# Designing a Helical Binder for a Tail Assembly Chaperone

A tyrosine sits within a patch of helices on this target, offering both a flat aromatic ring and a hydroxyl group. Around it lie greasy side chains, several arginines and a cluster of acids, so a binder has to satisfy very different chemistries within a small area.

The target is a tail assembly chaperone from Terriglobia, possibly one domain of the full protein. Proteins of this family help build phage-type tails. The binder is a minibinder of 89 residues. No laboratory test stands behind this account: the structures and the effects on binding were all computed.

Target sequence: MAKEWKSNTVVPSAAWPGVEFVITRMSFGRRLELMRLIRDLAARAEFLEAGESGKDRMDASLLGAEIDRLYVEWGVEVDSMNRFDANPATAKGLIDLGPEDLFREALAAVKAESGLNEAEKKN

Starting binder sequence: MKFFSKKFVKFLLDKQHKLIRILKKEILKAEENGEEDESIELEVLFHTLFELRRSFKEALSSPNPDPDELRDYVRRILKAIRRVKRRLS

A model of the two together, with the target as the first chain:
Amino acid sequence: MAKEWKSNTVVPSAAWPGVEFVITRMSFGRRLELMRLIRDLAARAEFLEAGESGKDRMDASLLGAEIDRLYVEWGVEVDSMNRFDANPATAKGLIDLGPEDLFREALAAVKAESGLNEAEKKN
Amino acid sequence: MKFFSKKFVKFLLDKQHKLIRILKKEILKAEENGEEDESIELEVLFHTLFELRRSFKEALSSPNPDPDELRDYVRRILKAIRRVKRRLS
Repeated sequence: MAKEWKSNTVVPSAAWPGVEFVITRMSFGRRLELMRLIRDLAARAEFLEAGESGKDRMDASLLGAEIDRLYVEWGVEVDSMNRFDANPATAKGLIDLGPEDLFREALAAVKAESGLNEAEKKN
Repeated sequence: MKFFSKKFVKFLLDKQHKLIRILKKEILKAEENGEEDESIELEVLFHTLFELRRSFKEALSSPNPDPDELRDYVRRILKAIRRVKRRLS
């Protein structure tokens, strides 16, 4: 039985039968690029979260949502969401129009693929 | 399950927050000094700890928290904290 490496992996949705995600497989270099892309947002979110104002905590939450959007937009291929209503299946369509539980599944799938090497990863 | 202690959870989340801020400063310093390998290694630690903290908070906020899942996050977070401290010392 030989191992295969493909540039993408298909992950079926558990919550939405018949929906599948096409997720870009993660090389070390691609993971590094993603980490650098979100680094400044992540640092700002942590700084604002430590603030004592409700506005700062709300702003931190919005930055967290922006990071999640970037994960999905970056990691889900354009035609991976071929079951979405009214629009071609795209990461943007999922982000803008998709049900939240489907978005969260896509996010989890991207994060799982981003940690395929032995470096620390999100499960 | 000991992982539901409010004091322990707060300690863990606060410790992660503090180390994430320190890691950001160390990454910028390494980049400024042209220390590419150091900056990459610190970047991985930063991202790991940041995402573990976020995932742990999400798991804690679930309507039906899974104790096995929470225990796994705590184990991974403590491991990440030890790696960060070793690297920074």

The tyrosine is the target's Y71. In the starting model, the binder's first two helices did most of the work. Helix 1 ran past the target's R39, D40, A43, E46 and F47. Helix 2 covered F28, L32, M35, I38 and A42, reached Y71, and placed arginines near the target's acids E46, E49 and D68.

Each variant below was built on the baseline, meaning the best design up to that point.

## Around the tyrosine

The first variant was H47→Y. The binder's H47, on helix 2, packed against the target's M35 and I38 and hydrogen-bonded to Y71. With tyrosine there, the modelled interaction got weaker, and the baseline stayed as it was. Y47 actually touched more of the target, adding L34, Y71 and L116, but its hydrogen bond went to S114 instead of Y71. Losing that polar link may have mattered, though the contacts alone don't settle it.

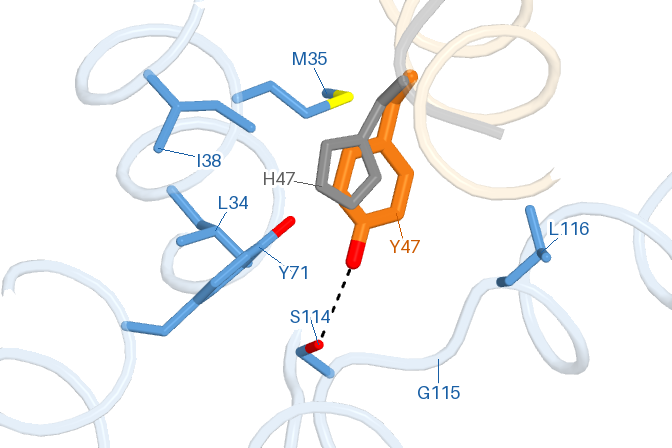
Close-up of H47→Y, with the old side chain in gray, the new one in orange and the target's M35, I38, Y71, S114 and L116 among the residues in blue. Each close-up shows one of several predicted models, with close polar atoms joined by dashes; a bond that most other predictions lack is treated as absent in the text.

Next came I27→L/H47→Q/K57→A. On helix 1, the binder's I27 lay against the target's R39; H47 held its place by Y71; and K57, late in helix 2, paired its positive charge with the target's E49. The predicted interaction got much weaker, and the swaps were dropped. The model could no longer place the complex with confidence, so there are no new contacts to read. Alanine cannot replace lysine's charge opposite E49, which may be part of the reason, but three swaps came together.

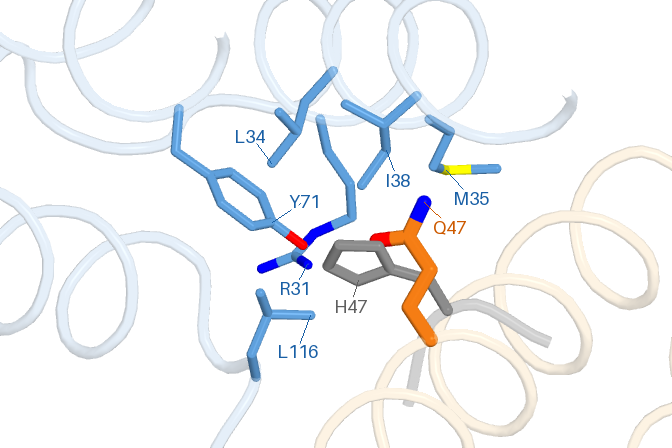
Close-up of H47→Q, with the target's M35, I38, Y71 and L116 among the residues drawn.

The third variant was I40→V/H47→M/S55→G. The binder's I40 packed on the target's F28 and L32, H47 was as before, and S55 had no steady contact with the target. The modelled interaction got weaker, and the baseline held. V40 kept F28 and L32 and added R31, while M47 kept M35 and I38 and added A42 and L116. What went missing was the hydrogen bond to Y71, which methionine's nonpolar side chain is poorly suited to replace. That is a plausible reason, but the trio can't be separated.

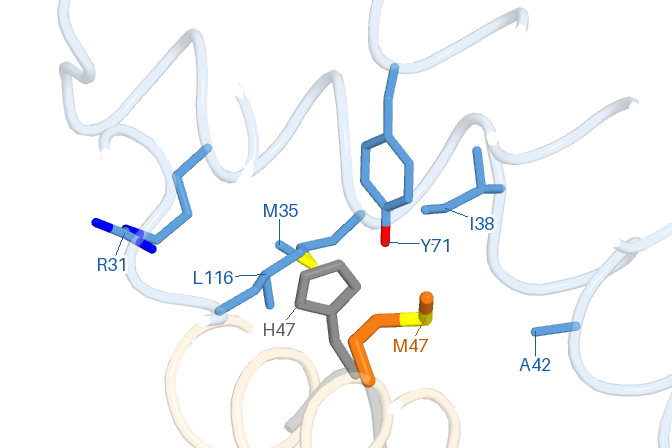
Close-up of H47→M, with the target's M35, I38, A42, Y71 and L116 among the residues drawn.

The next variant, E51→L/S55→P/R83→Y, moved one turn along helix 2. The binder's E51 hydrogen-bonded to the target's Y71, packed on it, and formed a salt bridge with K111. S55 and helix 3's R83 made no steady contact. The computed interaction got much weaker, without a trustworthy placement of the binder, so the baseline was kept. Leucine has no charge to offer K111, and proline is a poor fit inside a helix; either could have contributed.

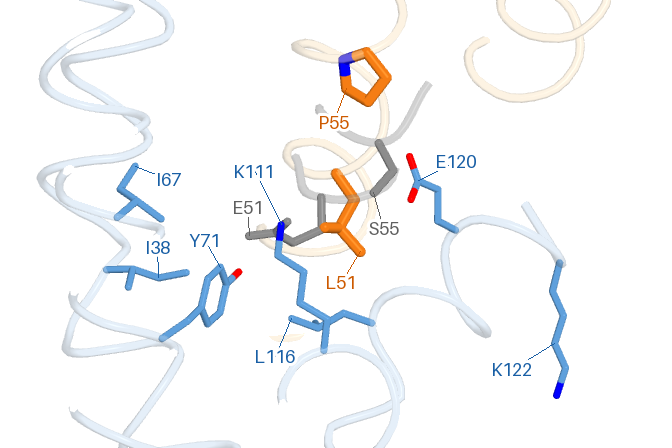
Close-up of E51→L and S55→P, with the target's Y71, K111 and L116 among the residues drawn.

## The charged flanks

I27→D/E31→M/R53→Q changed three places at once. On the binder's helix 1, I27 packed on the target's R39 and E31 formed a salt bridge with the same arginine. On helix 2, R53 packed on E46 and paired with both E46 and E49. The predicted interaction got much weaker, again with no reliable pose, and the swaps were not carried forward. Neutral glutamine can't match arginine's charge beside two glutamates, so that loss is one suspect among three.

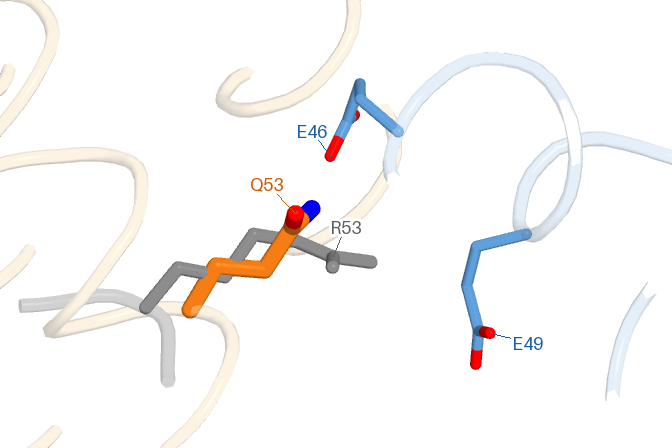
Close-up of R53→Q, with the target's E46 and E49.

K24→L/F50→L/R54→Y followed. The binder's K24 packed on the target's R39 and A43 and formed a salt bridge with D40. F50 lay against A42, E46 and I67. R54 paired with D68, despite sitting near the like-charged K111. The modelled interaction got much weaker, and the complex could not be placed with confidence; the baseline was unchanged. Two positive charges that had faced target acids were gone, which probably hurt, although the smaller, non-aromatic L50 may have cost something too.

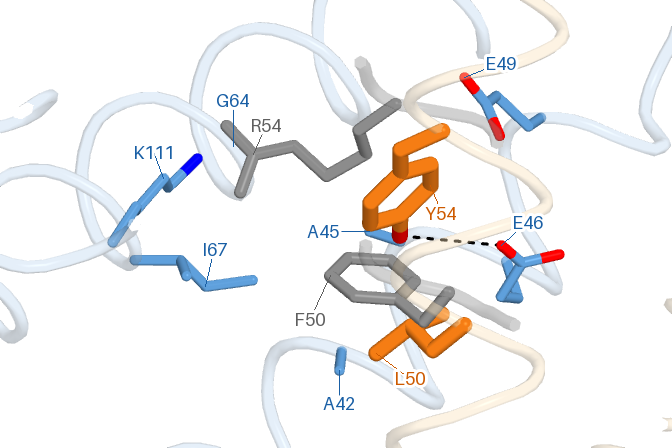
Close-up of F50→L and R54→Y, with the target's A42, E46, I67 and K111 among the residues drawn.

## The tail-side edge

T48→N was a single swap on the binder's helix 2, where T48 packed on the target's E120, near the end of the chain. The predicted interaction got stronger, and N48 joined the baseline. Its only listed contact was a light touch on the neighbouring E118, so the contacts don't explain the gain.

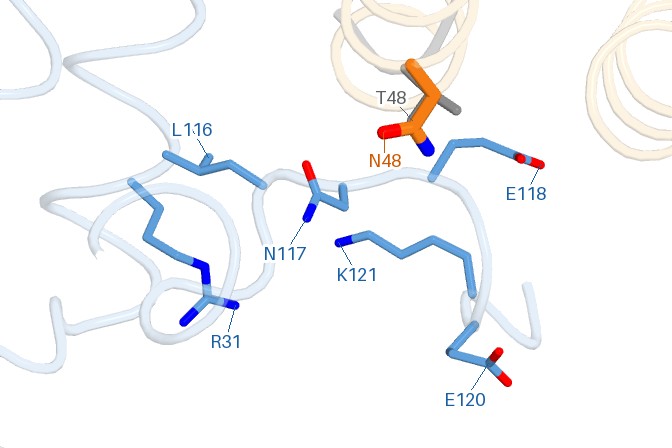
Close-up of T48→N, with the target's L116, E118 and E120 among the residues drawn.

## The acidic ridge

The variant H17→R/R53→G/R54→E started from that updated baseline. Early in helix 1, the binder's H17 hydrogen-bonded to the target's E46 and packed on it. R53 paired with E46 and E49, and R54 with D68. The computed interaction got much weaker, with no dependable pose, and the baseline stood. Glycine removed one positive charge, and glutamate put a negative one where R54 had faced an acid. That reversal likely hurt, but its share can't be isolated.

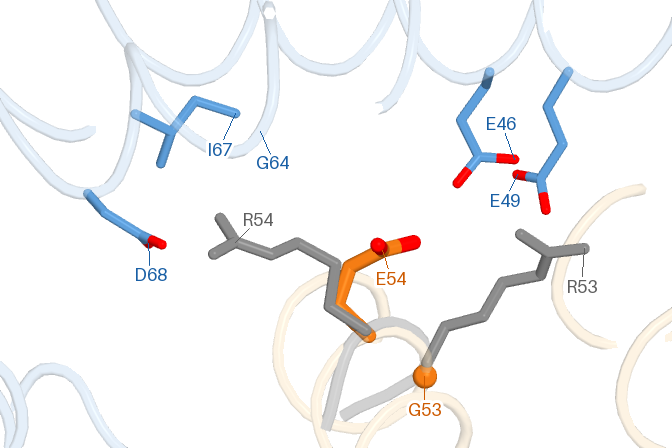
Close-up of R53→G and R54→E, with the variant laid onto the earlier design's pose and the target's E46, E49 and D68 among the residues drawn.

In K24→M/R53→Q/K57→R, the binder's K24 now packed on the target's A43, R53 still paired with E46 and E49, and K57 packed on and paired with E49. The modelled interaction got much weaker, and none of the swaps was kept. M24 still packed on A43, and R57 preserved the contact and salt bridge with E49. Q53, however, only grazed E46. The lost charge at position 53 is thus the likeliest weak point, though the binder's E43 also let go of L32 and R36.

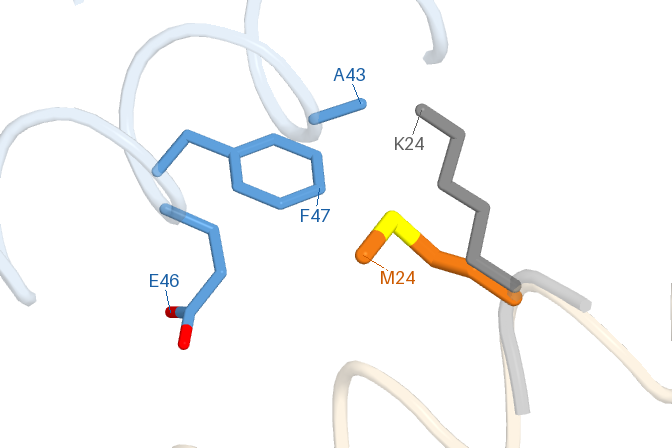
Close-up of K24→M, with the target's A43, E46 and F47.

## Facing R39

L28→Q/E43→I/F46→R gathered around one target arginine. The binder's L28 lightly touched R39. E43 packed on L32, M35, R36 and R39 and formed a salt bridge with R39. F46 packed on R39 and A42. The predicted interaction got much weaker, and the baseline remained. Q28 had no steady contact, I43 lost R39 altogether, and R46 only skimmed it. Setting an arginine beside the target's own arginine brings like charges together, a probable penalty. Nearby, the binder's I20, K24 and I27 lost their packing too.

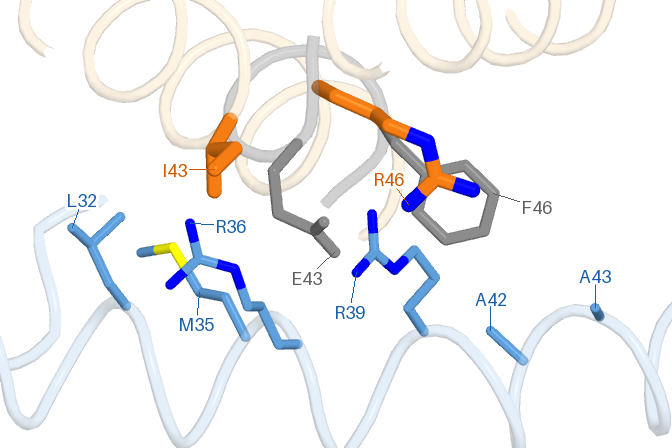
Close-up of E43→I and F46→R, with the target's L32, M35, R36, R39 and A42 among the residues drawn.

E43→T/V44→I/F50→W also altered helix 2. The binder's E43 held the same contacts and salt bridge, V44 brushed the target's M35, and F50 packed on A42, E46 and I67. The modelled interaction got stronger, and all three swaps entered the baseline. T43 gave up the salt bridge but kept a hydrogen bond to R39. I44 packed on F28 and M35. W50 added I38 and a hydrogen bond to E46. The larger side chains at 44 and 50 probably helped by covering more of the target, but no variant tested the three separately.

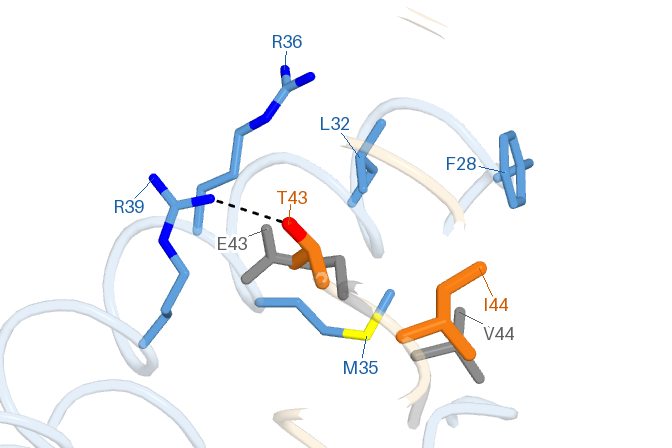
Close-up of E43→T and V44→I, with the target's F28, L32, M35, R36 and R39.

## The arginine by D68

In H17→R/R54→Q/D72→S, the binder's H17 still bonded to and packed on the target's E46. R54 now hydrogen-bonded to the backbone of G64 as well as pairing with D68. Helix 3's D72 made no steady contact. The computed interaction got much weaker, and the baseline was kept. R17 packed on A50 without pairing with an acid, S72 touched nothing steadily, and Q54 turned to a hydrogen bond with E46. An uncharged glutamine can't form a salt bridge with D68, a likely part of the loss.

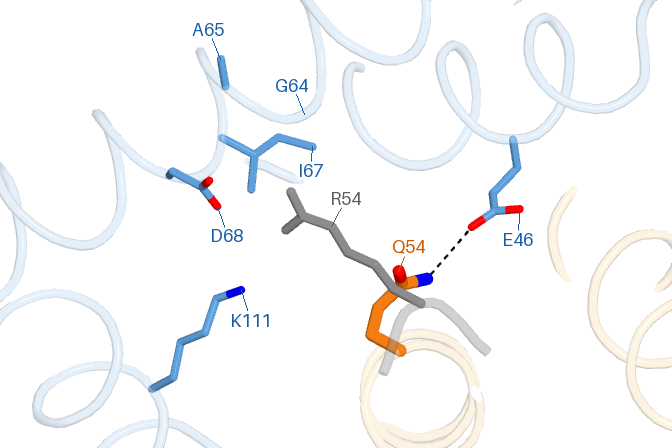
Close-up of R54→Q, with the target's E46, G64, D68 and K111 among the residues drawn.

I27→L/R54→N/R83→K revisited the same arginine. The binder's I27 packed on the target's R39, R54 held G64 and D68, and R83 barely met A119. The predicted interaction got weaker, so these swaps were left out. L27 kept its contact with R39, while N54 and K83 had no steady contact at all. Asparagine is shorter than arginine and uncharged, so the lost hold on D68 is the most natural suspect, without being proven.

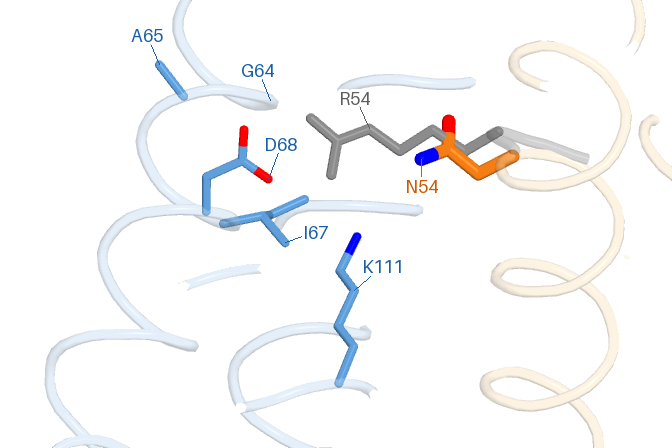
Close-up of R54→N, with the target's G64, D68 and K111 among the residues drawn.

## Helix 1 and the tyrosine together

H17→R/R21→F/H47→Y linked two regions. The binder's H17 touched the target's E46, R21 made slight contact with F47, and H47 packed on M35 and I38 with its hydrogen bond to Y71. The modelled interaction got stronger, and the trio became part of the baseline. R17 paired with E46 and E49, F21 packed on E46 and F47, and Y47 hydrogen-bonded to both Y71 and the backbone of L116. The binder's E51 now packed on N117 and hydrogen-bonded to the backbone of A119. A positive side chain facing two glutamates is a sensible source of gain, but the three swaps share the credit.

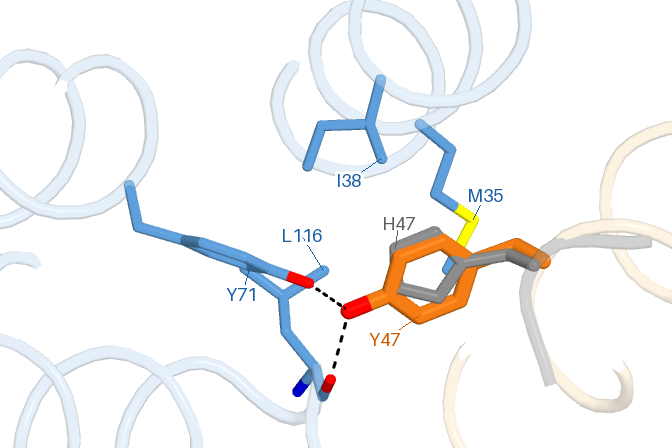
Close-up of H47→Y alongside the target's M35, I38, Y71 and L116.

F21→V/K24→P/S55→Q came next. The binder's F21 packed on the target's E46 and F47, K24 paired with D40 and packed on A43, and S55 grazed N117 and A119. The predicted interaction got much weaker, and the baseline stayed put. V21 kept both of its contacts, P24 packed on R39 and A43 but lost the pairing with D40, and Q55 only grazed G115 and L116. The whole binder also shifted on the target. Proline disrupts helices and carries no positive charge, making it a reasonable suspect.

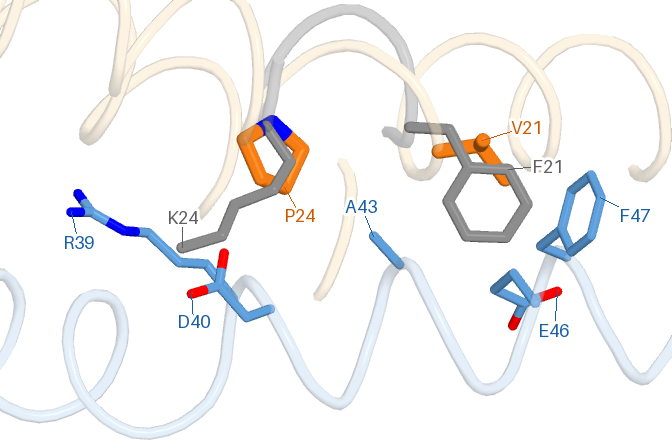
Close-up of F21→V and K24→P, with the old binder laid onto the new pose and the target's R39, D40, A43, E46 and F47.

## The aromatic center

F46→W was tested alone. The binder's F46 packed on the target's R39, A42 and A43. The computed interaction got much weaker, and phenylalanine was retained. W46 gained I38 but lost A43, and farther away R17 dropped its salt bridges with E46 and E49 while F21 left F47. Tryptophan's greater size may have crowded this spot and disturbed its neighbors.

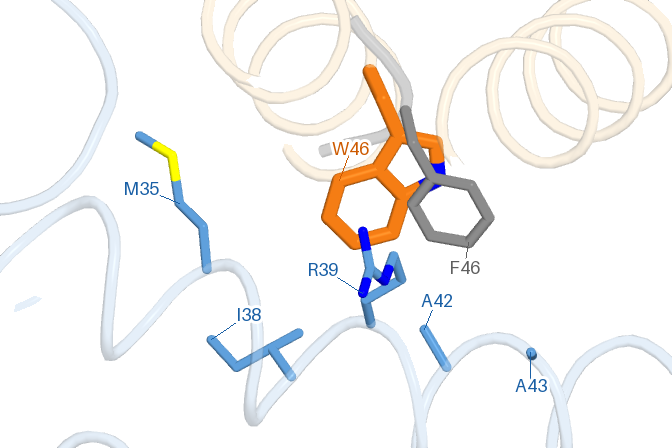
Close-up of F46→W, with the target's M35, I38, R39, A42 and A43.

In F21→H/W50→V/E51→H, the binder's F21 packed on the target's E46 and F47, W50 on I38, A42 and I67, and E51 on N117, with its hydrogen bond to the backbone of A119. The modelled interaction got much weaker, no confident placement emerged, and nothing was carried forward. Valine is far smaller than tryptophan and would be expected to cover less of the greasy surface, though the other two swaps may share the blame.

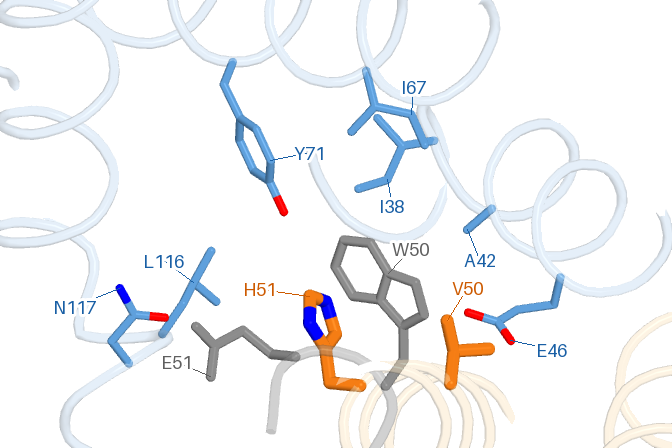
Close-up of W50→V and E51→H, with the target's I38, A42, I67 and N117 among the residues drawn.

## Helix 3 and the last look at Y71

Y73→R was a lone swap on helix 3, where the binder's Y73 packed on the target's A119. The predicted interaction was about the same, and the baseline kept its tyrosine. R73 had no steady contact, and the nearby R76 lost its own contacts with A119. This edge seems to contribute little in the model.

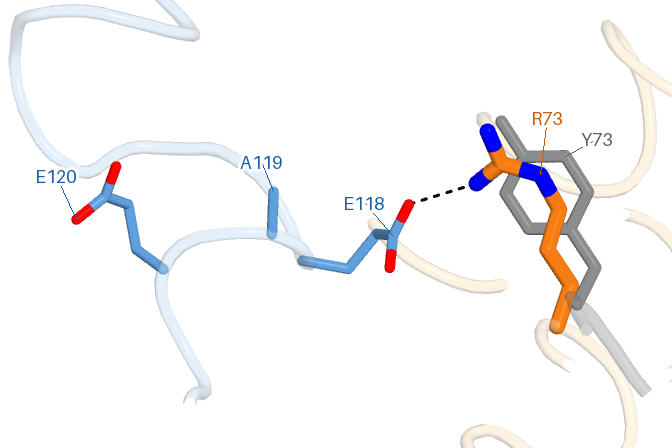
Close-up of Y73→R, with the target's E118, A119 and E120.

The last variant was Y47→W. The binder's Y47 packed on the target's M35, I38, Y71 and L116, with hydrogen bonds to Y71 and the backbone of L116. The modelled interaction got weaker, and tyrosine stayed. W47 kept its hydrogen bond to Y71 but lost the one to L116 and its packing on I38. E51 also lost N117 and the backbone of A119. The bulkier ring may simply have fitted less well.

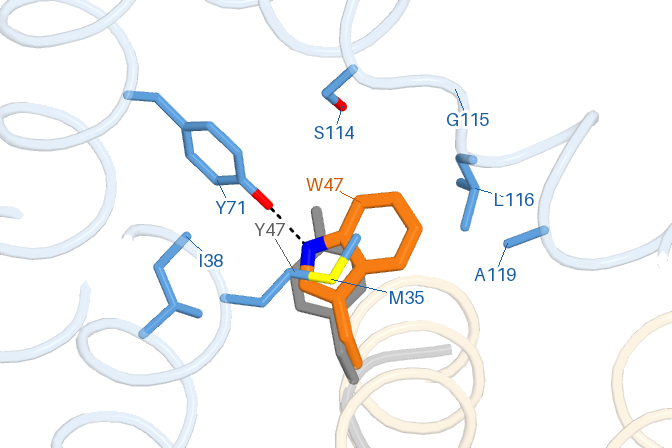
Close-up of Y47→W, with the target's M35, I38, Y71, L116 and A119 among the residues drawn.

## What this target wants from a binder

The best design overall was therefore the one that took on H17→R/R21→F/H47→Y, on top of the earlier gains at positions 43, 44, 48 and 50. Its predicted interaction was much stronger than that of the starting binder.

Final binder sequence: MKFFSKKFVKFLLDKQRKLIFILKKEILKAEENGEEDESIELTILFYNLWELRRSFKEALSSPNPDPDELRDYVRRILKAIRRVKRRLS

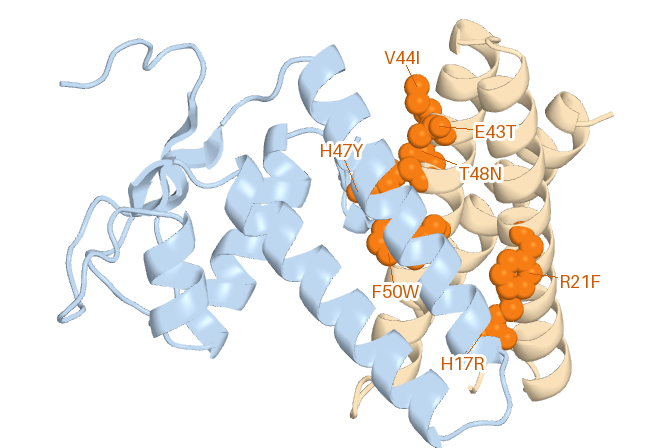
The whole final complex, with the target in pale blue, the binder in pale orange and the side chains that differ from the start as orange spheres.

The predictions favor a greasy, aromatic center on helix 2. Position 46 wants phenylalanine: tryptophan alone was much weaker, and arginine fared badly in a group. Position 50 appears to want a large aromatic, since tryptophan came in with a gain while leucine and valine were in losing groups. Position 44 accepted isoleucine as part of a stronger set.

Position 47 depends on its surroundings. Tyrosine was weaker than histidine in the starting design, yet belonged to a stronger trio later, and tryptophan was then weaker in its place. A side chain that can both pack and hydrogen-bond to the target's Y71 looks best.

Around that center, charge should be matched. Arginines at 53 and 54 suit the target's E46 and D68, and every variant that removed either one was predicted to be weaker, though always alongside other swaps. Lysine at 24, near D40, follows the same pattern. Arginine at 17 helped only in company, and failed in two other groups. Glutamates at 31 and 51 are best left alone on present evidence. Near R39, threonine at 43 served well within its group, so a full negative charge there doesn't seem essential.

At the edges, asparagine at 48 was favored on its own, for reasons the contacts don't show, while position 73 seems free to vary. The main things to avoid are positive charge at 46, lost positive charge opposite the target's acids, proline within the binding helices, and extra bulk where an aromatic ring already fits.